The target is a phage gp6-like head-tail connector protein from Eubacteriales.

Target sequence: MLKDIKILLNINDNSKDSILNIYIRKATTLIQNYLNNYNFKSDYIQANFKDAIIDIVVSAYNFKDNKNIKSKTQGARSITYADNTAFTITDSVANLLPMPYVKMY

Starting minibinder: SKKEKALKLQEKIIKIHEENARKKPGIQAKLSKKYAKLIREHKKLIRKDPEKGLRVVRREVEKAIAEGPENNPEKERLSKELLRVLKSN

However plausible they look, the structures and binding effects here are computed, not measured.

The first trial changes the binder from E to I at position 67 and E to S at 76. E67 hydrogen-bonds through its backbone to target Y101, and E76 forms a salt bridge with target K103. The pair is a predicted loss for binding, with no reliable pose. Losing the salt bridge is a plausible cause, though the edits cannot be separated. The starting design remains the parent sequence, the best so far and the base for new edits.

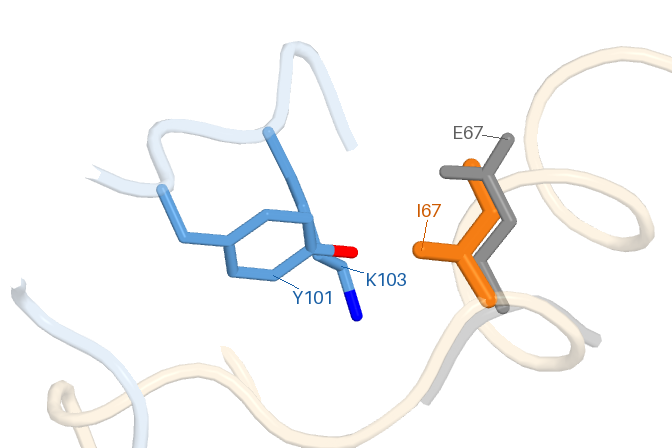
E to I at 67 beside target Y101 and K103, with the old side chain gray, the new one orange and target residues blue. Only one of the repeated predictions is pictured each time, with dashes for its possible hydrogen bonds; the text counts only contacts that most of the models share.

Next come I to A at 13 and K to R at 75. I13 only grazes target M104 and Y105, while K75 rests against target Y105 and hydrogen-bonds to the backbone there and at K103. From what the model says, the pair likely diminishes binding. The pose becomes uncertain; perhaps arginine's broad tip fits poorly, or alanine leaves a gap.

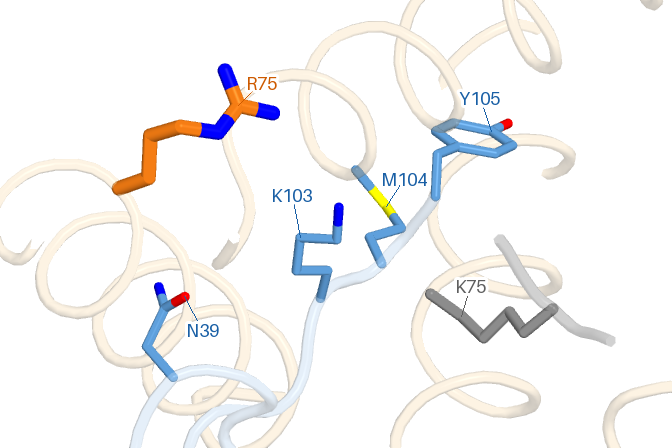
K to R at 75 near target K103, M104 and Y105, with the variant overlaid on the earlier pose.

H to D at 42 replaces a histidine that lies against target M104 and Y105 and hydrogen-bonds to the latter. Here the edit keeps predicted binding steady, and it is not retained. Aspartate preserves the hydrogen bond, and binder I13 and S79 pick up contacts with target Y105, possibly offsetting the lost packing.

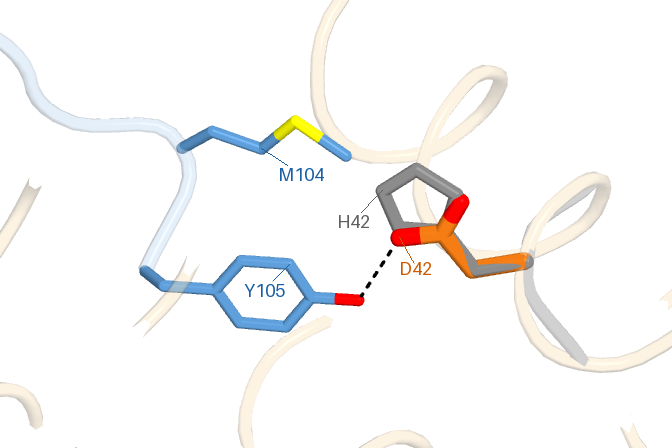
H to D at 42 beside target M104 and Y105, with the old binder overlaid on the new pose.

E to D at 67 shortens a residue whose backbone bonds to target Y101. The edit is binding-neutral in the prediction, so the parent sequence stands. The bond survives, as one might expect when it does not involve the side chain.

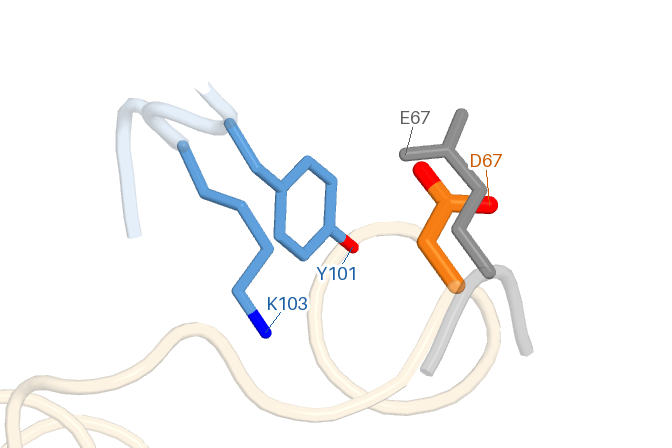
E to D at 67 beside target Y101 and K103.

N to H at 71 alters a loop residue that touches target N36 and pairs with it backbone to backbone. The model suggests this likely enhances binding. Histidine keeps that pairing and also reaches target Q32 and N33, so its polar ring probably helps by covering more of this amide-rich patch. H71 joins the parent sequence.

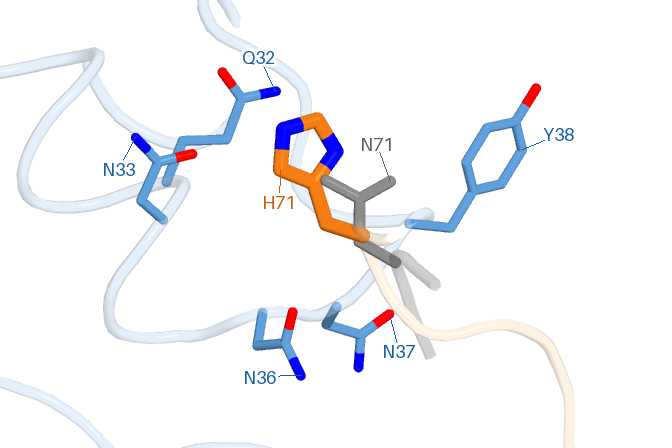
N to H at 71 among target Q32, N33 and N36.

The next trial pairs K to E at 12 with Q to L at 28. K12 has no lasting target contact, whereas Q28 now sits against target Y34, P100 and V102. Here the edits lower predicted binding, and no dependable pose emerges. Position 28 is the likelier culprit, since branched, nonpolar leucine may not fit where glutamine does, but neither edit is tested alone.

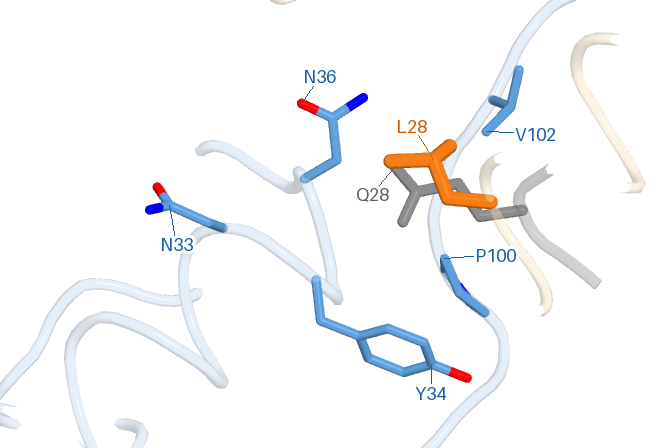
Q to L at 28 near target Y34, P100 and V102.

E to R at 67 reverses the charge of a residue that now only brushes target Y101 and K103. The edit is a computed gain for binding and is carried forward. R67 restores the backbone hydrogen bond to target Y101. Aspartate made that bond in an earlier design without benefit, so the contacts do not fully explain the gain.

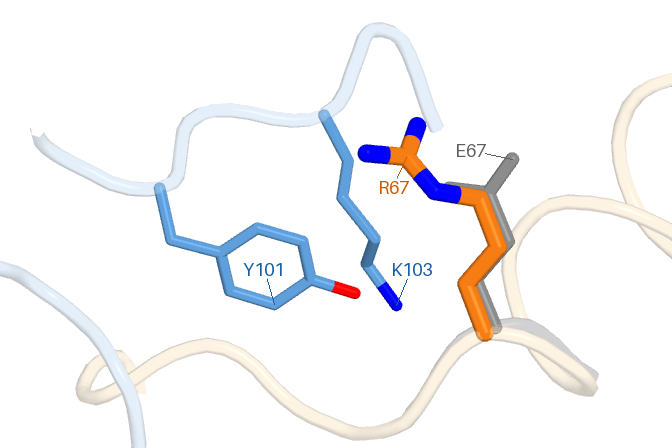
E to R at 67 beside target Y101 and K103.

P to M at 25 arrives with E to Y at 70. P25 touches target Y34. E70 nestles among target N36, Y101 and K103, hydrogen-bonding to N36 and the K103 backbone. By the model's account, the pair likely diminishes binding a great deal, leaving no trustworthy pose. Tyrosine may disrupt the polar network, while removing proline may loosen its loop.

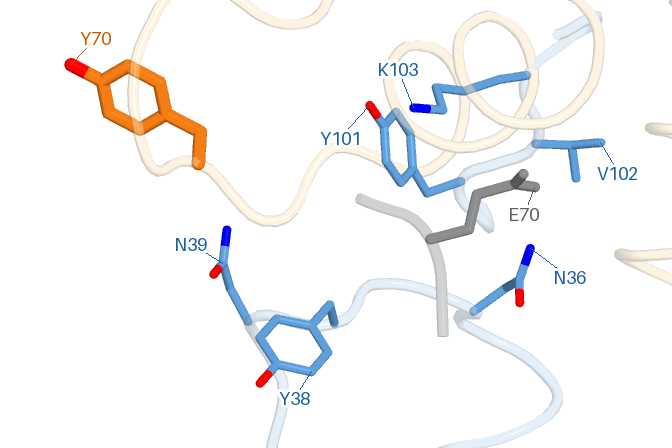
E to Y at 70 near target N36, Y101 and K103, with the variant overlaid on the earlier pose.

Now come K to Y at 24 and I to Q at 27. K24 hardly reaches target N33, and I27 leans on target M99 and P100. Here the pair raises predicted binding, and both edits enter the parent sequence. Y24 settles against target Y34 and I89, while Q27 keeps only the M99 contact. An aromatic ring covering that hydrophobic patch is an appealing explanation, though this trial cannot divide the credit.

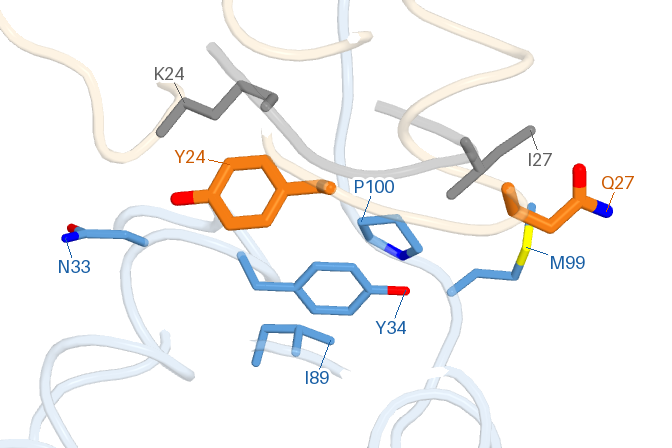
K to Y at 24 and I to Q at 27 near target Y34, I89, M99 and P100.

E to Y at 70 is then tried alone, again replacing the glutamate held among target N36, Y101 and K103. It is a large predicted loss for binding, and the model cannot place the binder with confidence. This edit could therefore account for the earlier paired loss by itself. A bulky ring probably cannot reproduce the carboxylate's hydrogen bonding in this space.

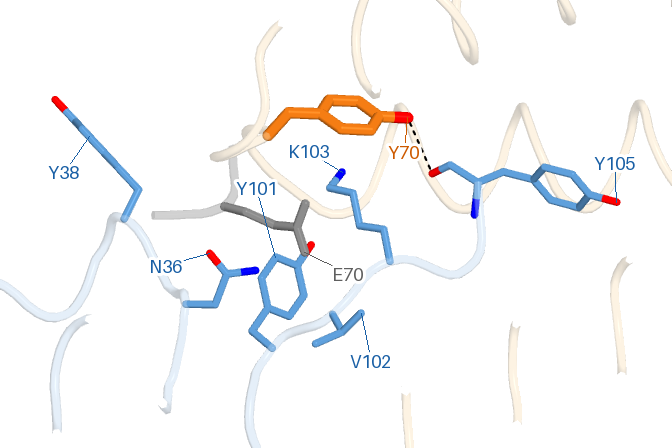
E to Y at 70 among target N36, Y101 and K103.

L to Q at 31 comes with E to D at 60. L31 contacts target V102, and E60 contacts target M104 and Y105. The model indicates that the pair likely enhances binding, and both are kept. Each new residue has the same partners as before, while binder I13 gains contact with target Y105 and binder N72 a backbone bond to target N36. A subtly better overall fit may be responsible, but neither edit can claim it.

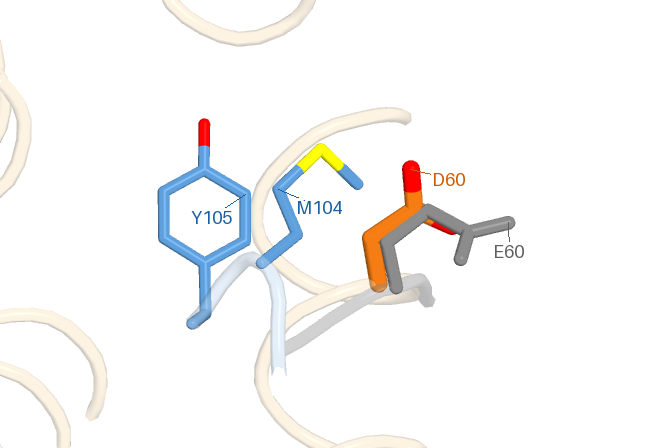
E to D at 60 beside target M104 and Y105.

Y to W at 24 and P to F at 25 enlarge two loop residues. Both touch target I89, and Y24 also meets target Y34. Here the pair lowers predicted binding. W24 shifts to target N36 and V102, F25 scarcely reaches I89, and binder H71 and N72 each lose a backbone bond to N36. The larger rings seem to pull the loop off its patch and disturb neighboring contacts.

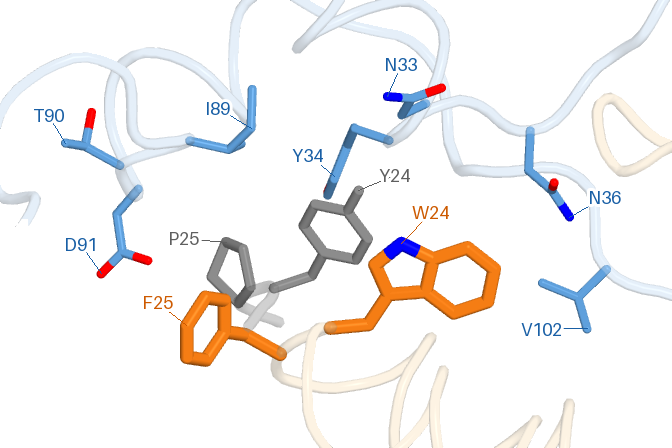
Y to W at 24 and P to F at 25 near target Y34, N36, I89 and V102.

E to D at 11 changes a residue with no persistent target contact. The edit is predicted to be binding-neutral and is set aside. Aspartate makes no steady contact either and keeps the charge, so the target probably sees little difference.

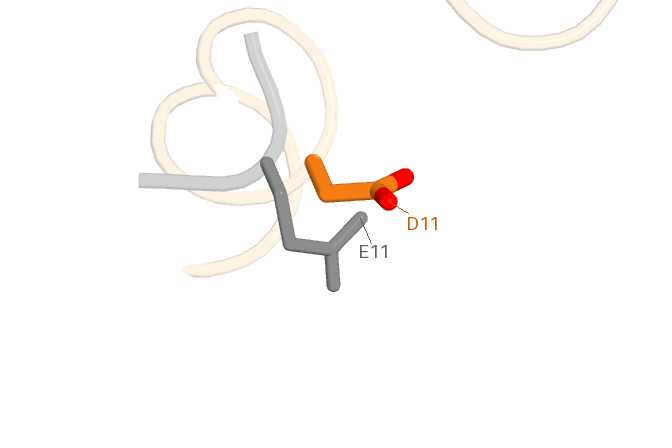
E to D at 11, with no target residue close enough to draw.

The following trial combines V to K at 57 and P to Y at 69. V57 sits against target Y105; P69 rests on target Y38 and pairs with its backbone. According to the model, these edits likely diminish binding sharply, and no convincing pose remains. Lysine puts a charge where a small hydrophobe met an aromatic ring, and losing proline may unsettle a loop rich in backbone bonds. Either could be responsible.

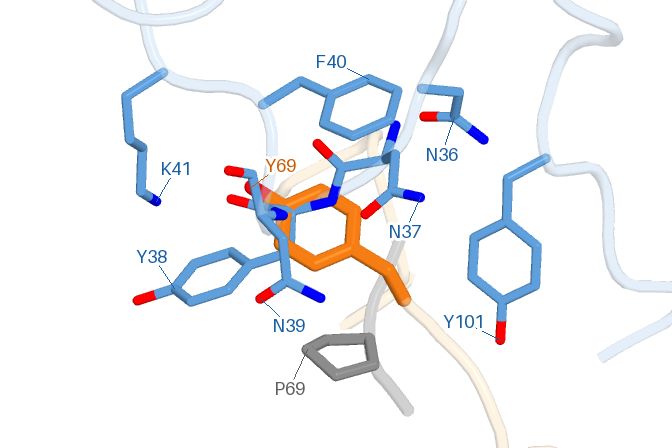
P to Y at 69 near target N36, Y38 and Y101, with the variant overlaid on the earlier pose.

Y to E at 35 is paired with I to V at 65. Y35 spans target V102, K103 and M104, while I65 just skims K103. Here the edits keep predicted binding steady, and neither is adopted. E35 still meets target K103 and M104, and V65 remains marginal. The ring appears dispensable, perhaps because a negative charge near lysine compensates.

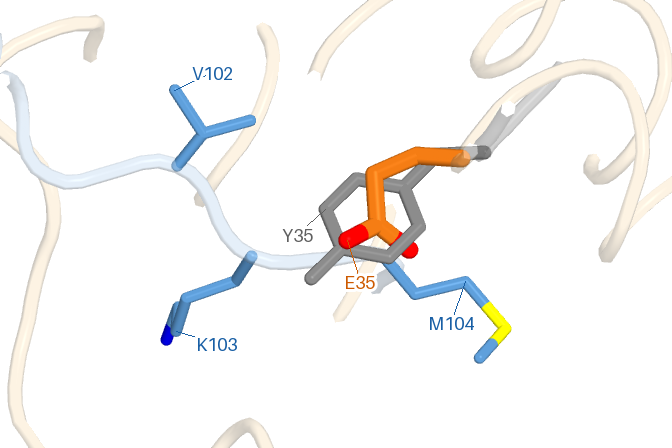
Y to E at 35 beside target V102, K103 and M104.

L to A at 78 trims a residue that makes no regular contact with the target. This is binding-neutral in the model, and the parent sequence is unchanged. Alanine also stays clear of the interface and suits a helix, which may explain the tolerance.

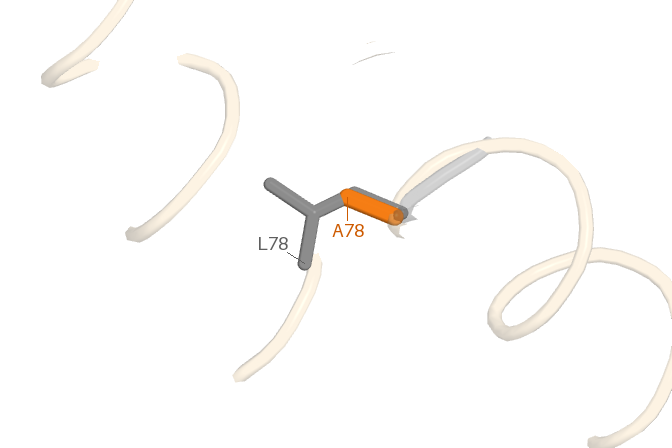
L to A at 78, with no target residue near enough to show.

Y to A at 24 removes the ring lying against target Y34 and I89. From what the model says, the edit likely diminishes binding severely, and the pose is no longer well defined. This single edit shows that the current design depends on the tyrosine, probably because a methyl group cannot cover the patch.

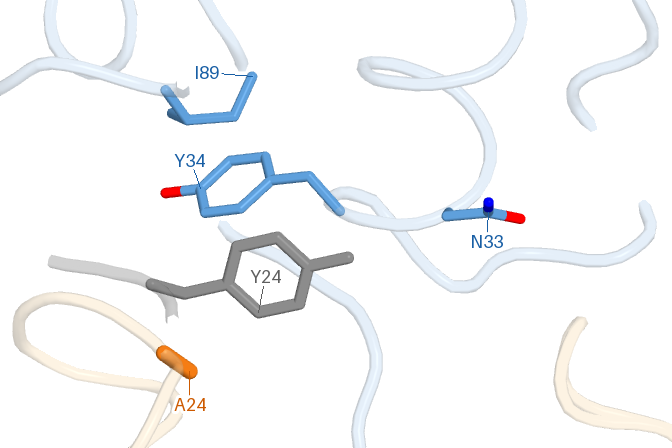
Y to A at 24 near target N33, Y34 and I89.

H to F at 17 replaces a histidine that touches target M104 and hydrogen-bonds to the backbone at K103 and M104. Here predicted binding holds steady, and histidine stays. Phenylalanine gives up those bonds but lies against target V102 and M104, apparently an even trade of polar contact for hydrophobic contact.

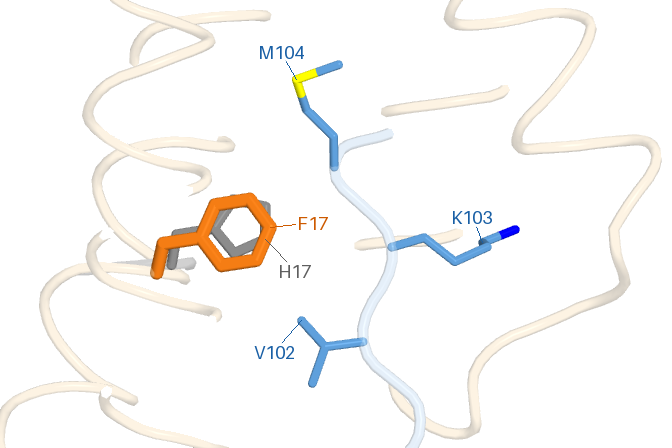
H to F at 17 beside target V102, K103 and M104.

The best design carries Y24, Q27, Q31, D60, R67 and H71. It is predicted to bind far better than the start, with a confidently modelled interface.

Final sequence: SKKEKALKLQEKIIKIHEENARKYPGQQAKQSKKYAKLIREHKKLIRKDPEKGLRVVRRDVEKAIARGPEHNPEKERLSKELLRVLKSN

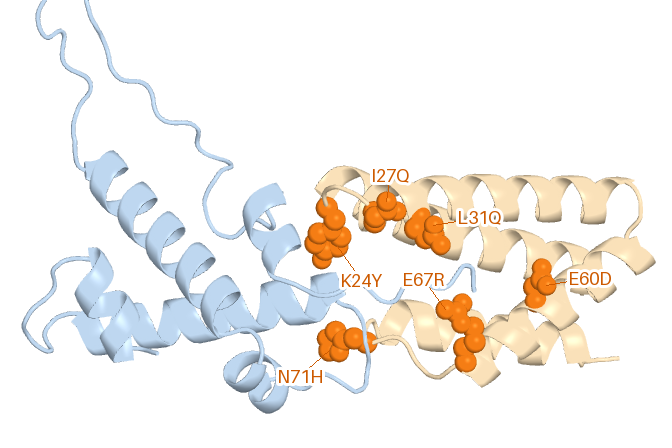
The final complex, with the target pale blue, the binder pale orange and side chains that differ from the start as orange spheres.

The predictions favor a binder that encloses the target's C-terminal stretch, Y101 to Y105. Hydrophobic binder residues I13, L38, I39, V57, V61 and L82 surround target M104 and Y105, while Q10, H17, H42, K75 and S79 supply hydrogen bonds and E76 pairs with target K103. The binder's loop from 68 to 72 adds backbone bonds, with glutamate favored at 70 and histidine at 71 near target N36. Arginine is preferred at 67, and tyrosine at 24 covers target Y34 and I89. Q27, Q31 and D60 are supported only as parts of pairs.

The clearest things to avoid, by these predictions, are tyrosine at binder position 70 and alanine at 24. Replacing Q28, V57, K75, E76 or the prolines at 25 and 69, or enlarging Y24, also looks risky, though that evidence comes from paired edits. Positions 11, 17, 35, 42, 65 and 78 tolerate the substitutions tried, with no predicted gain.